# Mutating a nanobody against Immunity protein 8

The target was Immunity protein 8 from Nitrobacteraceae.

Target sequence: MSEEAPSYVGPHEGREFDLMIAGQKHLSMFVFEGSEKYTDYPDPRFDEFVANGRFVKAEKIEKYTLSNGRELSTRYVLYADAQEAWRIPAMLMVQSLYLTLLPGRRPDLERVIGELLGYDRADVEQFITWLRQP

Starting nanobody sequence: QVQLVESGGALVQPGGSLRLSCAASGFISSFSLMRWYRQAPGKEREWVAYIFLIDDSTSYEDSVKGRFTISRDDARNTVYLQMNSLKPEDTAVYYCAKISLPQPFGSSPSWGQGTQVTVSS

Backbone model:
């Protein structure tokens, strides 16, 4: 029996602030490559809640020289519930490991990323299964 | 959402070569995984090769190692699959897919329409 999985669909893109305000998400991370524009900056509504102490914010710029000689500069902007601020350094560490361990998917790290970002475990496992097969 | 268009499929004899192209119609993040899949008649779709755009690392399904090569051309916003020493079992519709991995659940994968490769015995 095949069932449609609406919860599989729960992409948080565009809904990060609303989900965090609702208490359904405790960490958001936005990634920017050099001067390339994703047209959406972090939602400006985050700023008020960082100012009042409900959220904490971190920014980190990582610069890489890859083994093939390419240079990559990324800027991470993270917001977390203040009572769960530990999610920020945890996410930065896992993201760094994911990138430096290089390619071959790392389902264990992808599971940790999903957990930190507040995705349902079932959605995470469905996505991981999809990546292994069509 | 980025659109992908595959091309280059053709009818070839065993032992022949083809180069498939997957052209993208927009920005592709360096955190993207570009994959080729194929689907033979009556069979499930299976992956063939991928390239991780952050460092150009590649991987291949065992039956194509040494015969197929995936590569990219950033200036043309295109990923290629060079297929050499083609065999009848390589007959399939070949699909290109973009998978965004910086947040593995952030968006759905993009797929192209496919390009037919036929290796006649």
């Amino acid at each position: 029996m095949s069932e449609e999985a609406p919860s599989y669909v729960g992409p948080h893109e565009g809904r990060e602030f609303d989900l965090m305000i609702a208490g359904q998400k405790h960490l958001s991370m936005f990634v920017f490559e050099g001067s390339e524009k994703y047209t959406d900056y972090p939602d400006p509504r985050f700023d008020e809640f960082v100012a009042n102490g409900r959220f904490v914010k971190a920014e980190k710029i990582e610069k890489y020289t890859l083994s093939n000689g390419r240079e990559l500069s990324t800027r991470y902007v993270l917001y977390a519930d203040a009572q769960e601020a530990w999610r920020i350094p945890a996410m930065l560490m896992v993201q760094s490991l994911y990138l430096t361990l290089l390619p071959g998917r790392r389902p264990d790290l992808e599971r940790v990323i999903g957990e930190l970002l507040g995705y349902d475990r079932a959605d995470v496992e469905q996505f991981i299964t999809w990546l292994r097969q069509p | 959402q980025v659109q992908l268009v595959e091309s280059g499929g053709a009818l070839v004899q065993p032992g022949g070569s083809l180069r498939l192209s997957c052209a993208a119609s927009g920005f592709i993040s360096s955190f993207s995984l570009m994959r080729w899949y194929r689907q033979a008649p009556g069979k499930e779709r299976e992956w063939v090769a991928y390239i991780f755009l952050i460092d150009d690392s590649t991987s291949y399904e065992d039956s194509v190692k040494g015969r197929f090569t995936i590569s990219r051309d950033d200036a043309r916003n295109t990923v290629y699959l060079q297929m050499n020493s083609l065999k009848p079992e390589d007959t399939a519709v070949y699909y290109c897919a973009k998978i965004s991995l910086p947040q593995p659940f952030g968006s759905s994968p993009s797929w192209g329409q496919g390009t037919q490769v036929t290796v006649s015995s």

Every structure and every gain, loss or lack of change in binding described here was computed rather than measured.

## Round 1: F52R

With F52R, the binder's predicted affinity stayed about where it was. In CDR2, Phe52 had rested against the target's Pro103. Arginine instead lay against the target's Gly104, hydrogen bonding to its backbone and to Tyr98. Polar contacts apparently made up for the lost nonpolar one, and the starting design remained the baseline.

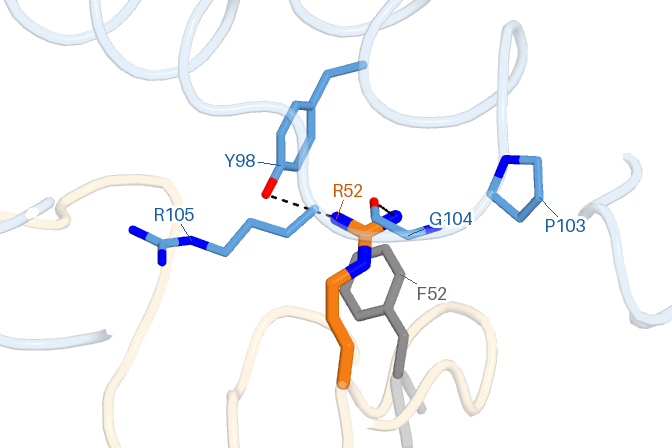
F52R, with the old side chain in gray, the new one in orange, and target residues Tyr98, Pro103, Gly104 and Arg105 in blue. Throughout, dashed lines are the polar contacts of just the one model drawn; a bond that most other predictions lack is treated as absent in the text.

## Round 2: S30R

Next came S30R, which gave a looser predicted binder than the baseline. Ser30 in CDR1 had hydrogen bonded to the target's Glu33 through both backbone and side chain. Arginine might seem a natural partner for glutamate, but the variant could not be placed reliably, so a need for serine's small size is only a guess.

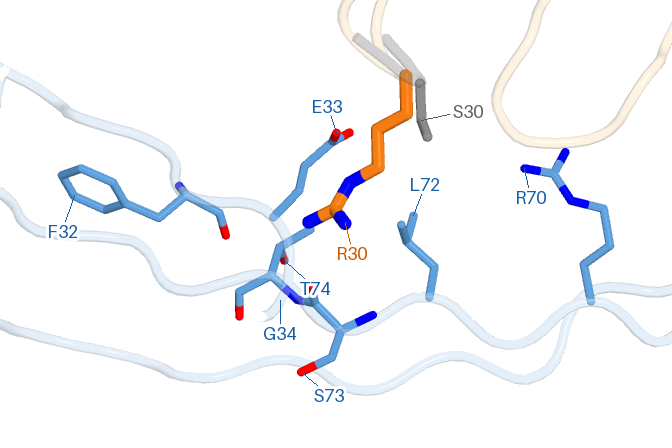
The S30R variant laid onto the earlier design's pose, near target residues Glu33, Arg70 and Leu72.

## Round 3: F105W

When modeled, F105W appeared to leave binding essentially unaffected. Phe105 in CDR3 had nestled among the target's Gly114, Tyr119, Val124 and Phe127. Tryptophan kept these partners, reached Glu110 and Ile113, and made a backbone hydrogen bond to Tyr119, while the binder shifted. The site seemed to accept a larger ring without rewarding it, so phenylalanine stayed.

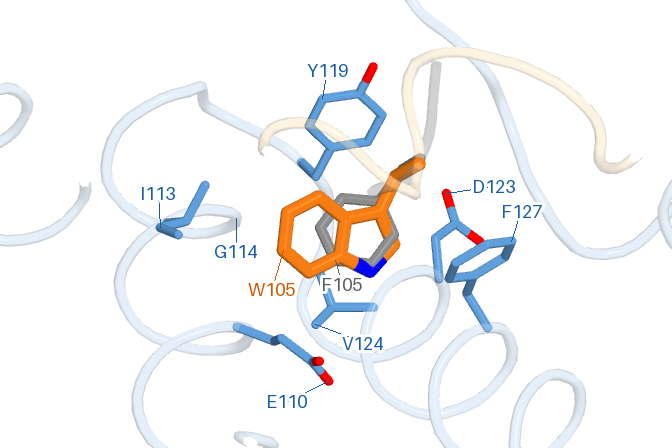
F105W among target residues Glu110, Ile113, Gly114, Tyr119, Val124 and Phe127.

## Round 4: P109S

With P109S, the binder was predicted to grip the target about as well as before. Pro109 in CDR3 had leaned on the target's Trp130, whereas serine found no lasting partner. Elsewhere, the binder's Asp74 gained a salt bridge to the target's Arg70. Either the proline contact mattered little or the bridge offset its loss. The mutation was not kept.

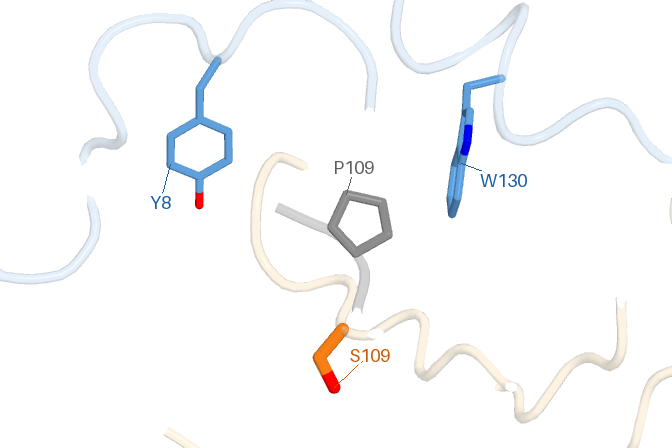
P109S beside target residues Tyr8 and Trp130.

## Round 5: L53Y

With L53Y, computed affinity hardly moved, and the baseline stood. Leu53 in CDR2 had engaged the target's Arg70 through a backbone hydrogen bond, and tyrosine made no persistent contact. The binder's Ser29 also lost its bond to the target's Glu33, while Phe105 reached the target's Glu110. Neither side chain at position 53 seemed to contribute much.

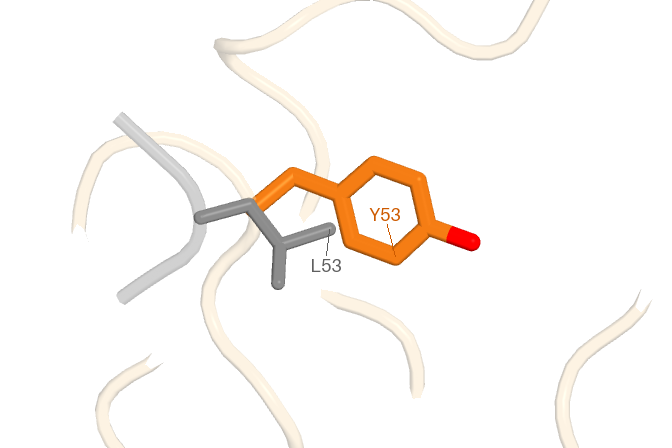
L53Y, with no target residue close enough to be drawn.

## Round 6: D56Q

Evaluating D56Q yielded a binder predicted to be looser than the baseline. Asp56 in CDR2 had formed a salt bridge with the target's Arg70. Glutamine can hydrogen bond but carries no charge, so losing that attraction is a plausible cause, although the variant's position on the target was too uncertain to confirm it.

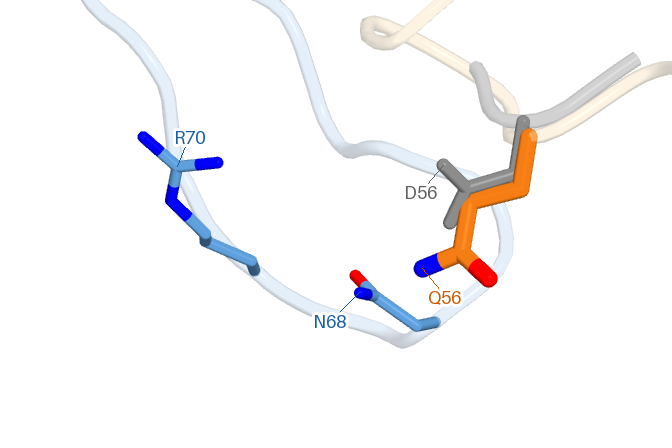
D56Q near target residues Asn68 and Arg70.

## Round 7: D55P

The mutation modeled here, D55P, appeared to make little difference to binding. Asp55 in CDR2 had used its backbone to hydrogen bond to the target's Asn68. In a shifted pose, proline only grazed the target's Leu99, Leu101 and Pro103. New contacts may have compensated: the binder's Leu53 met the target's Leu66, and its Asp74 paired with the target's Arg70. Aspartate was retained.

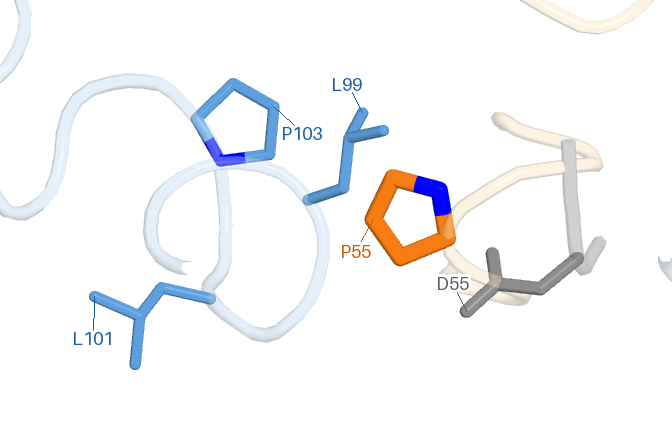
D55P, with the old binder laid onto the new pose, near target residues Leu99, Leu101 and Pro103.

## Round 8: G106Q

With G106Q, the binder was predicted to grip the target far better. Gly106 in CDR3 had merely brushed the target's Pro11, Glu13 and Tyr119. Glutamine formed backbone-to-backbone hydrogen bonds with the target's His12 and Glu13, lay against Glu13 and hydrogen bonded to Glu16. Elsewhere, the binder's Tyr50, Phe52 and Asp56 gained packing contacts, while its Ile99 left the target's Trp130.

Glycine is flexible and has no side chain, so glutamine may have both steadied the loop and supplied an amide suited to this polar patch. G106Q joined the baseline.

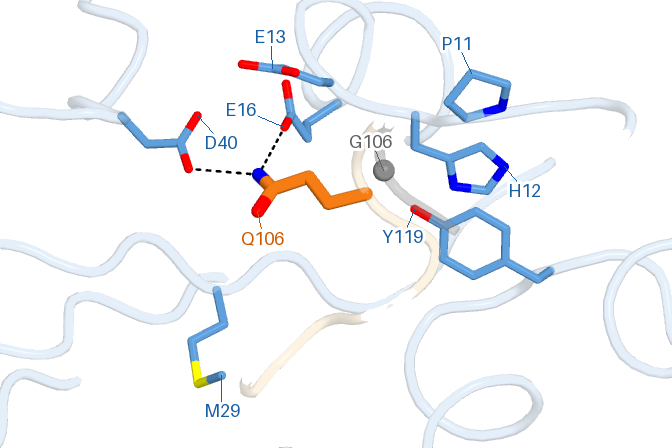
G106Q with target residues Pro11, His12, Glu13, Glu16 and Tyr119.

## Round 9: D55E

With D55E added to the G106Q baseline, predicted affinity fell. Asp55 now only skimmed the target's Ser67, and the longer glutamate made similarly faint contact with Ser67 and Leu99. The binder's Tyr50 came away from the target's Gly104, but these small changes do not clearly explain the decline.

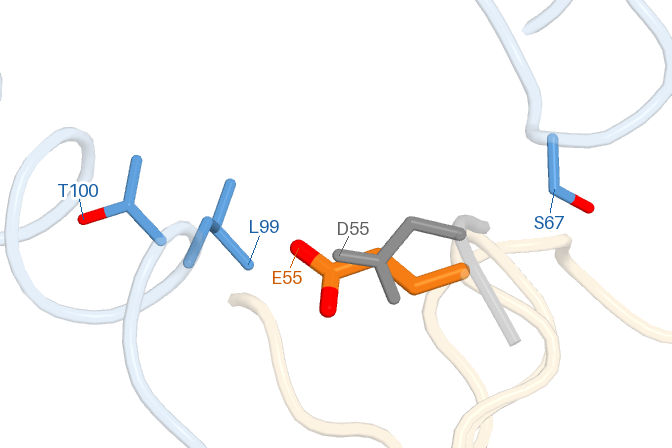
D55E near target residues Ser67, Leu99 and Thr100.

## Round 10: P104F

This round tested P104F, and the result was a looser computed binder than the baseline. Pro104 in CDR3 had sat against the target's Tyr98 and Phe127. Phenylalanine held no stable contact, the binder shifted, and its Arg72 came near the target's like-charged Arg70. Although the neighbors were aromatic, a bulky, rigid ring probably fitted poorly here.

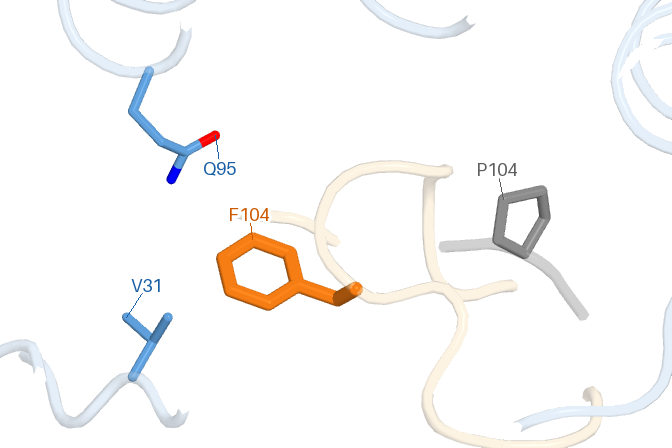
P104F, with the old binder laid onto the new pose, near target residues Val31 and Gln95.

## Round 11: Q103K

In the model, Q103K appeared to impair binding severely. Gln103 in CDR3 had hydrogen bonded to the backbone of the target's Met29 and packed against Met29 and Leu117. Lysine kept the Met29 contacts but lost Leu117. As the pose moved, the binder's Pro102 left the target's Leu99, and Phe105 lost its backbone bond to the target's Tyr119. A charge may have been costly in these nonpolar surroundings, where a neutral amide had fitted.

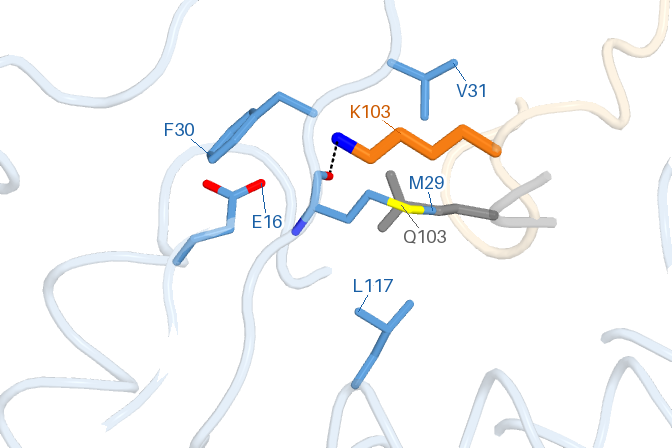
Q103K among target residues Glu16, Met29, Val31 and Leu117.

## Round 12: F31E

With F31E, the binder's expected grip was far worse. Phe31 in CDR1 had lain on a largely hydrophobic patch formed by the target's Tyr64, Leu72, Thr74 and Leu99. No dependable pose emerged for the variant, but a carboxylate would probably pay heavily for shedding water there, and could not replace the ring's packing.

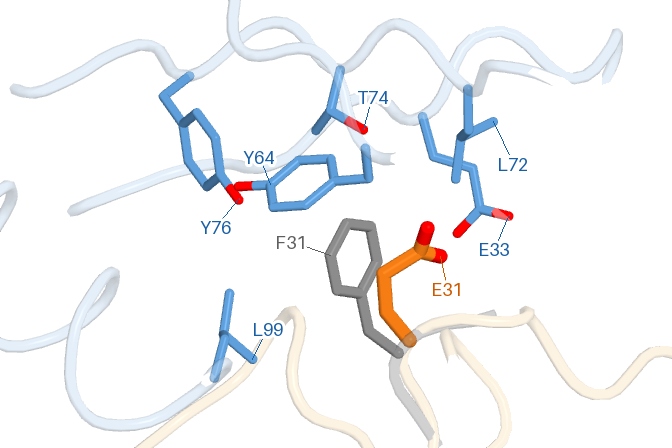
The F31E variant laid onto the earlier design's pose, near target residues Tyr64, Leu72, Thr74 and Leu99.

## Round 13: P102L

With P102L, predicted affinity rose. Pro102 in CDR3 had touched the target's Val31, Gln95 and Leu99. Leucine kept Val31 and Leu99, extended to Glu33 and Thr74, and hydrogen bonded to Gln95 through its backbone. Its longer reach and its backbone NH, which proline lacks, may both have helped.

The binder also resettled. Its Leu33, Arg35 and Arg45 gained contacts with the target's Leu131, Trp130 and Glu3, respectively, while its Ser30, Phe31 and Tyr50 gave some up, so the benefit need not have been purely local. The baseline became G106Q+P102L.

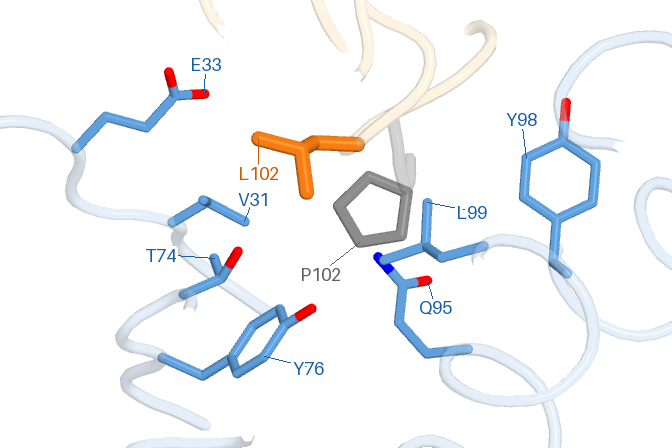
P102L with target residues Val31, Glu33, Thr74, Gln95 and Leu99.

## Round 14: Q103Y

Q103Y was evaluated next and produced a looser predicted binder than the new baseline. Gln103 had bonded to the backbone of the target's Met29 and, in this pose, rested on Val31. Tyrosine lay against Met29 without the hydrogen bond. Together with the lysine result, this suggested that the site preferred glutamine's combination of moderate size, neutrality and hydrogen bonding.

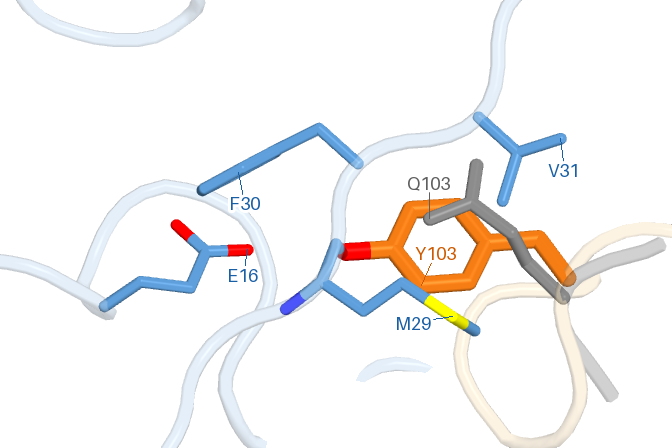
Q103Y beside target residues Glu16, Met29, Phe30 and Val31.

## Round 15: P104L

Modeling P104L suggested that binding was largely unaffected. Leucine preserved proline's contacts with the target's Tyr98 and Phe127 and added Glu110 and Ile113. However, the binder's Arg35 lost packing against the target's Leu131, and Arg45 lost its salt bridge to the target's Glu3. Leucine seemed to fit where phenylalanine, on an earlier baseline, had not, but gains and losses may have canceled. Proline stayed.

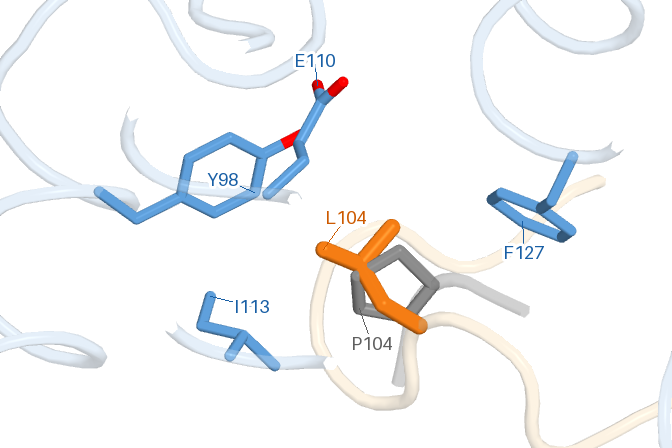
P104L among target residues Tyr98, Glu110, Ile113 and Phe127.

## Round 16: S108H

With S108H, the modeled binder gripped the target less well. Ser108 in CDR3 had hydrogen bonded to the target's Glu13 through both backbone and hydroxyl. Histidine traded these bonds for contact with the target's Val9, and the binder's Gln106 and Phe31 also lost some packing. A small hydroxyl probably met the carboxylate at a distance the larger ring could not match.

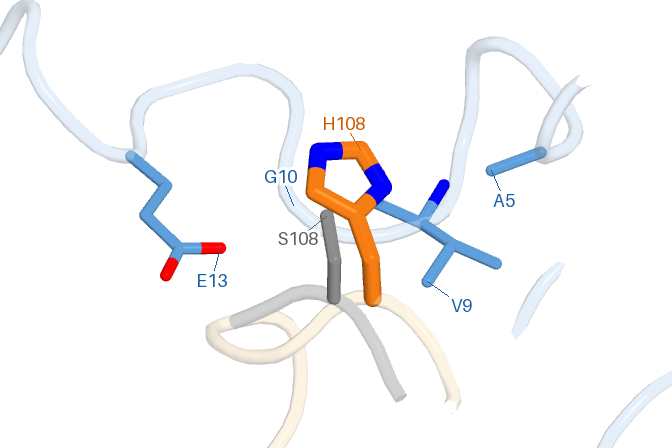
S108H near target residues Ala5, Val9, Gly10 and Glu13.

## The resulting design

The best design was G106Q+P102L, predicted to bind far better than the starting nanobody. Confidence in its modeled interface was moderate.

Final sequence: QVQLVESGGALVQPGGSLRLSCAASGFISSFSLMRWYRQAPGKEREWVAYIFLIDDSTSYEDSVKGRFTISRDDARNTVYLQMNSLKPEDTAVYYCAKISLLQPFQSSPSWGQGTQVTVSS

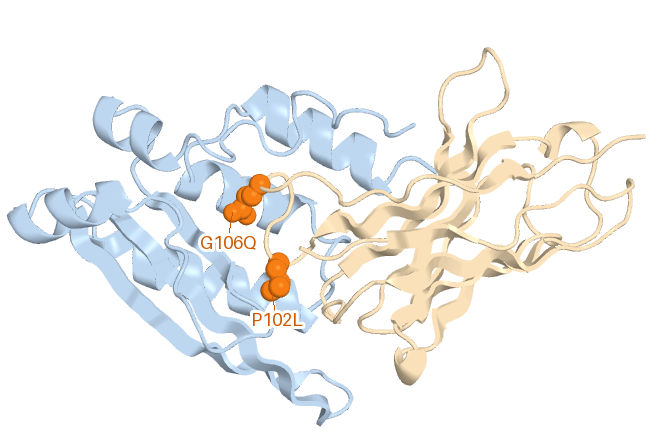
The whole final complex, with the target in pale blue, the binder in pale orange and the mutated side chains as orange spheres.

## What this target wants from a binder

The predictions favored an interface centered on the binder's CDR3. They preferred leucine at 102 against the target's Val31 and Leu99, and neutral glutamine at 103 for the target's Met29 backbone. Position 104 took proline or leucine, and 105 took phenylalanine or tryptophan, both beside the target's Phe127. Serine at 108 suited the target's Glu13. Glutamine was strongly favored over glycine at 106, although in the final model it packed against the target's Leu117 and Tyr119, so its earlier hydrogen bonds may not be the whole explanation.

Outside CDR3, the predictions favored keeping the binder's Phe31 on its hydrophobic patch. They also favored its small Ser30 and acidic Asp56, though neither was among the final model's contacts.

They argued against glutamate at binder positions 31 and 55, lysine or tyrosine at 103, phenylalanine at 104, glutamine at 56, and bulky replacements for the serines at 30 and 108. Extra contacts alone did not ensure tighter predicted binding, so each substitution is best judged by what happens across the whole interface.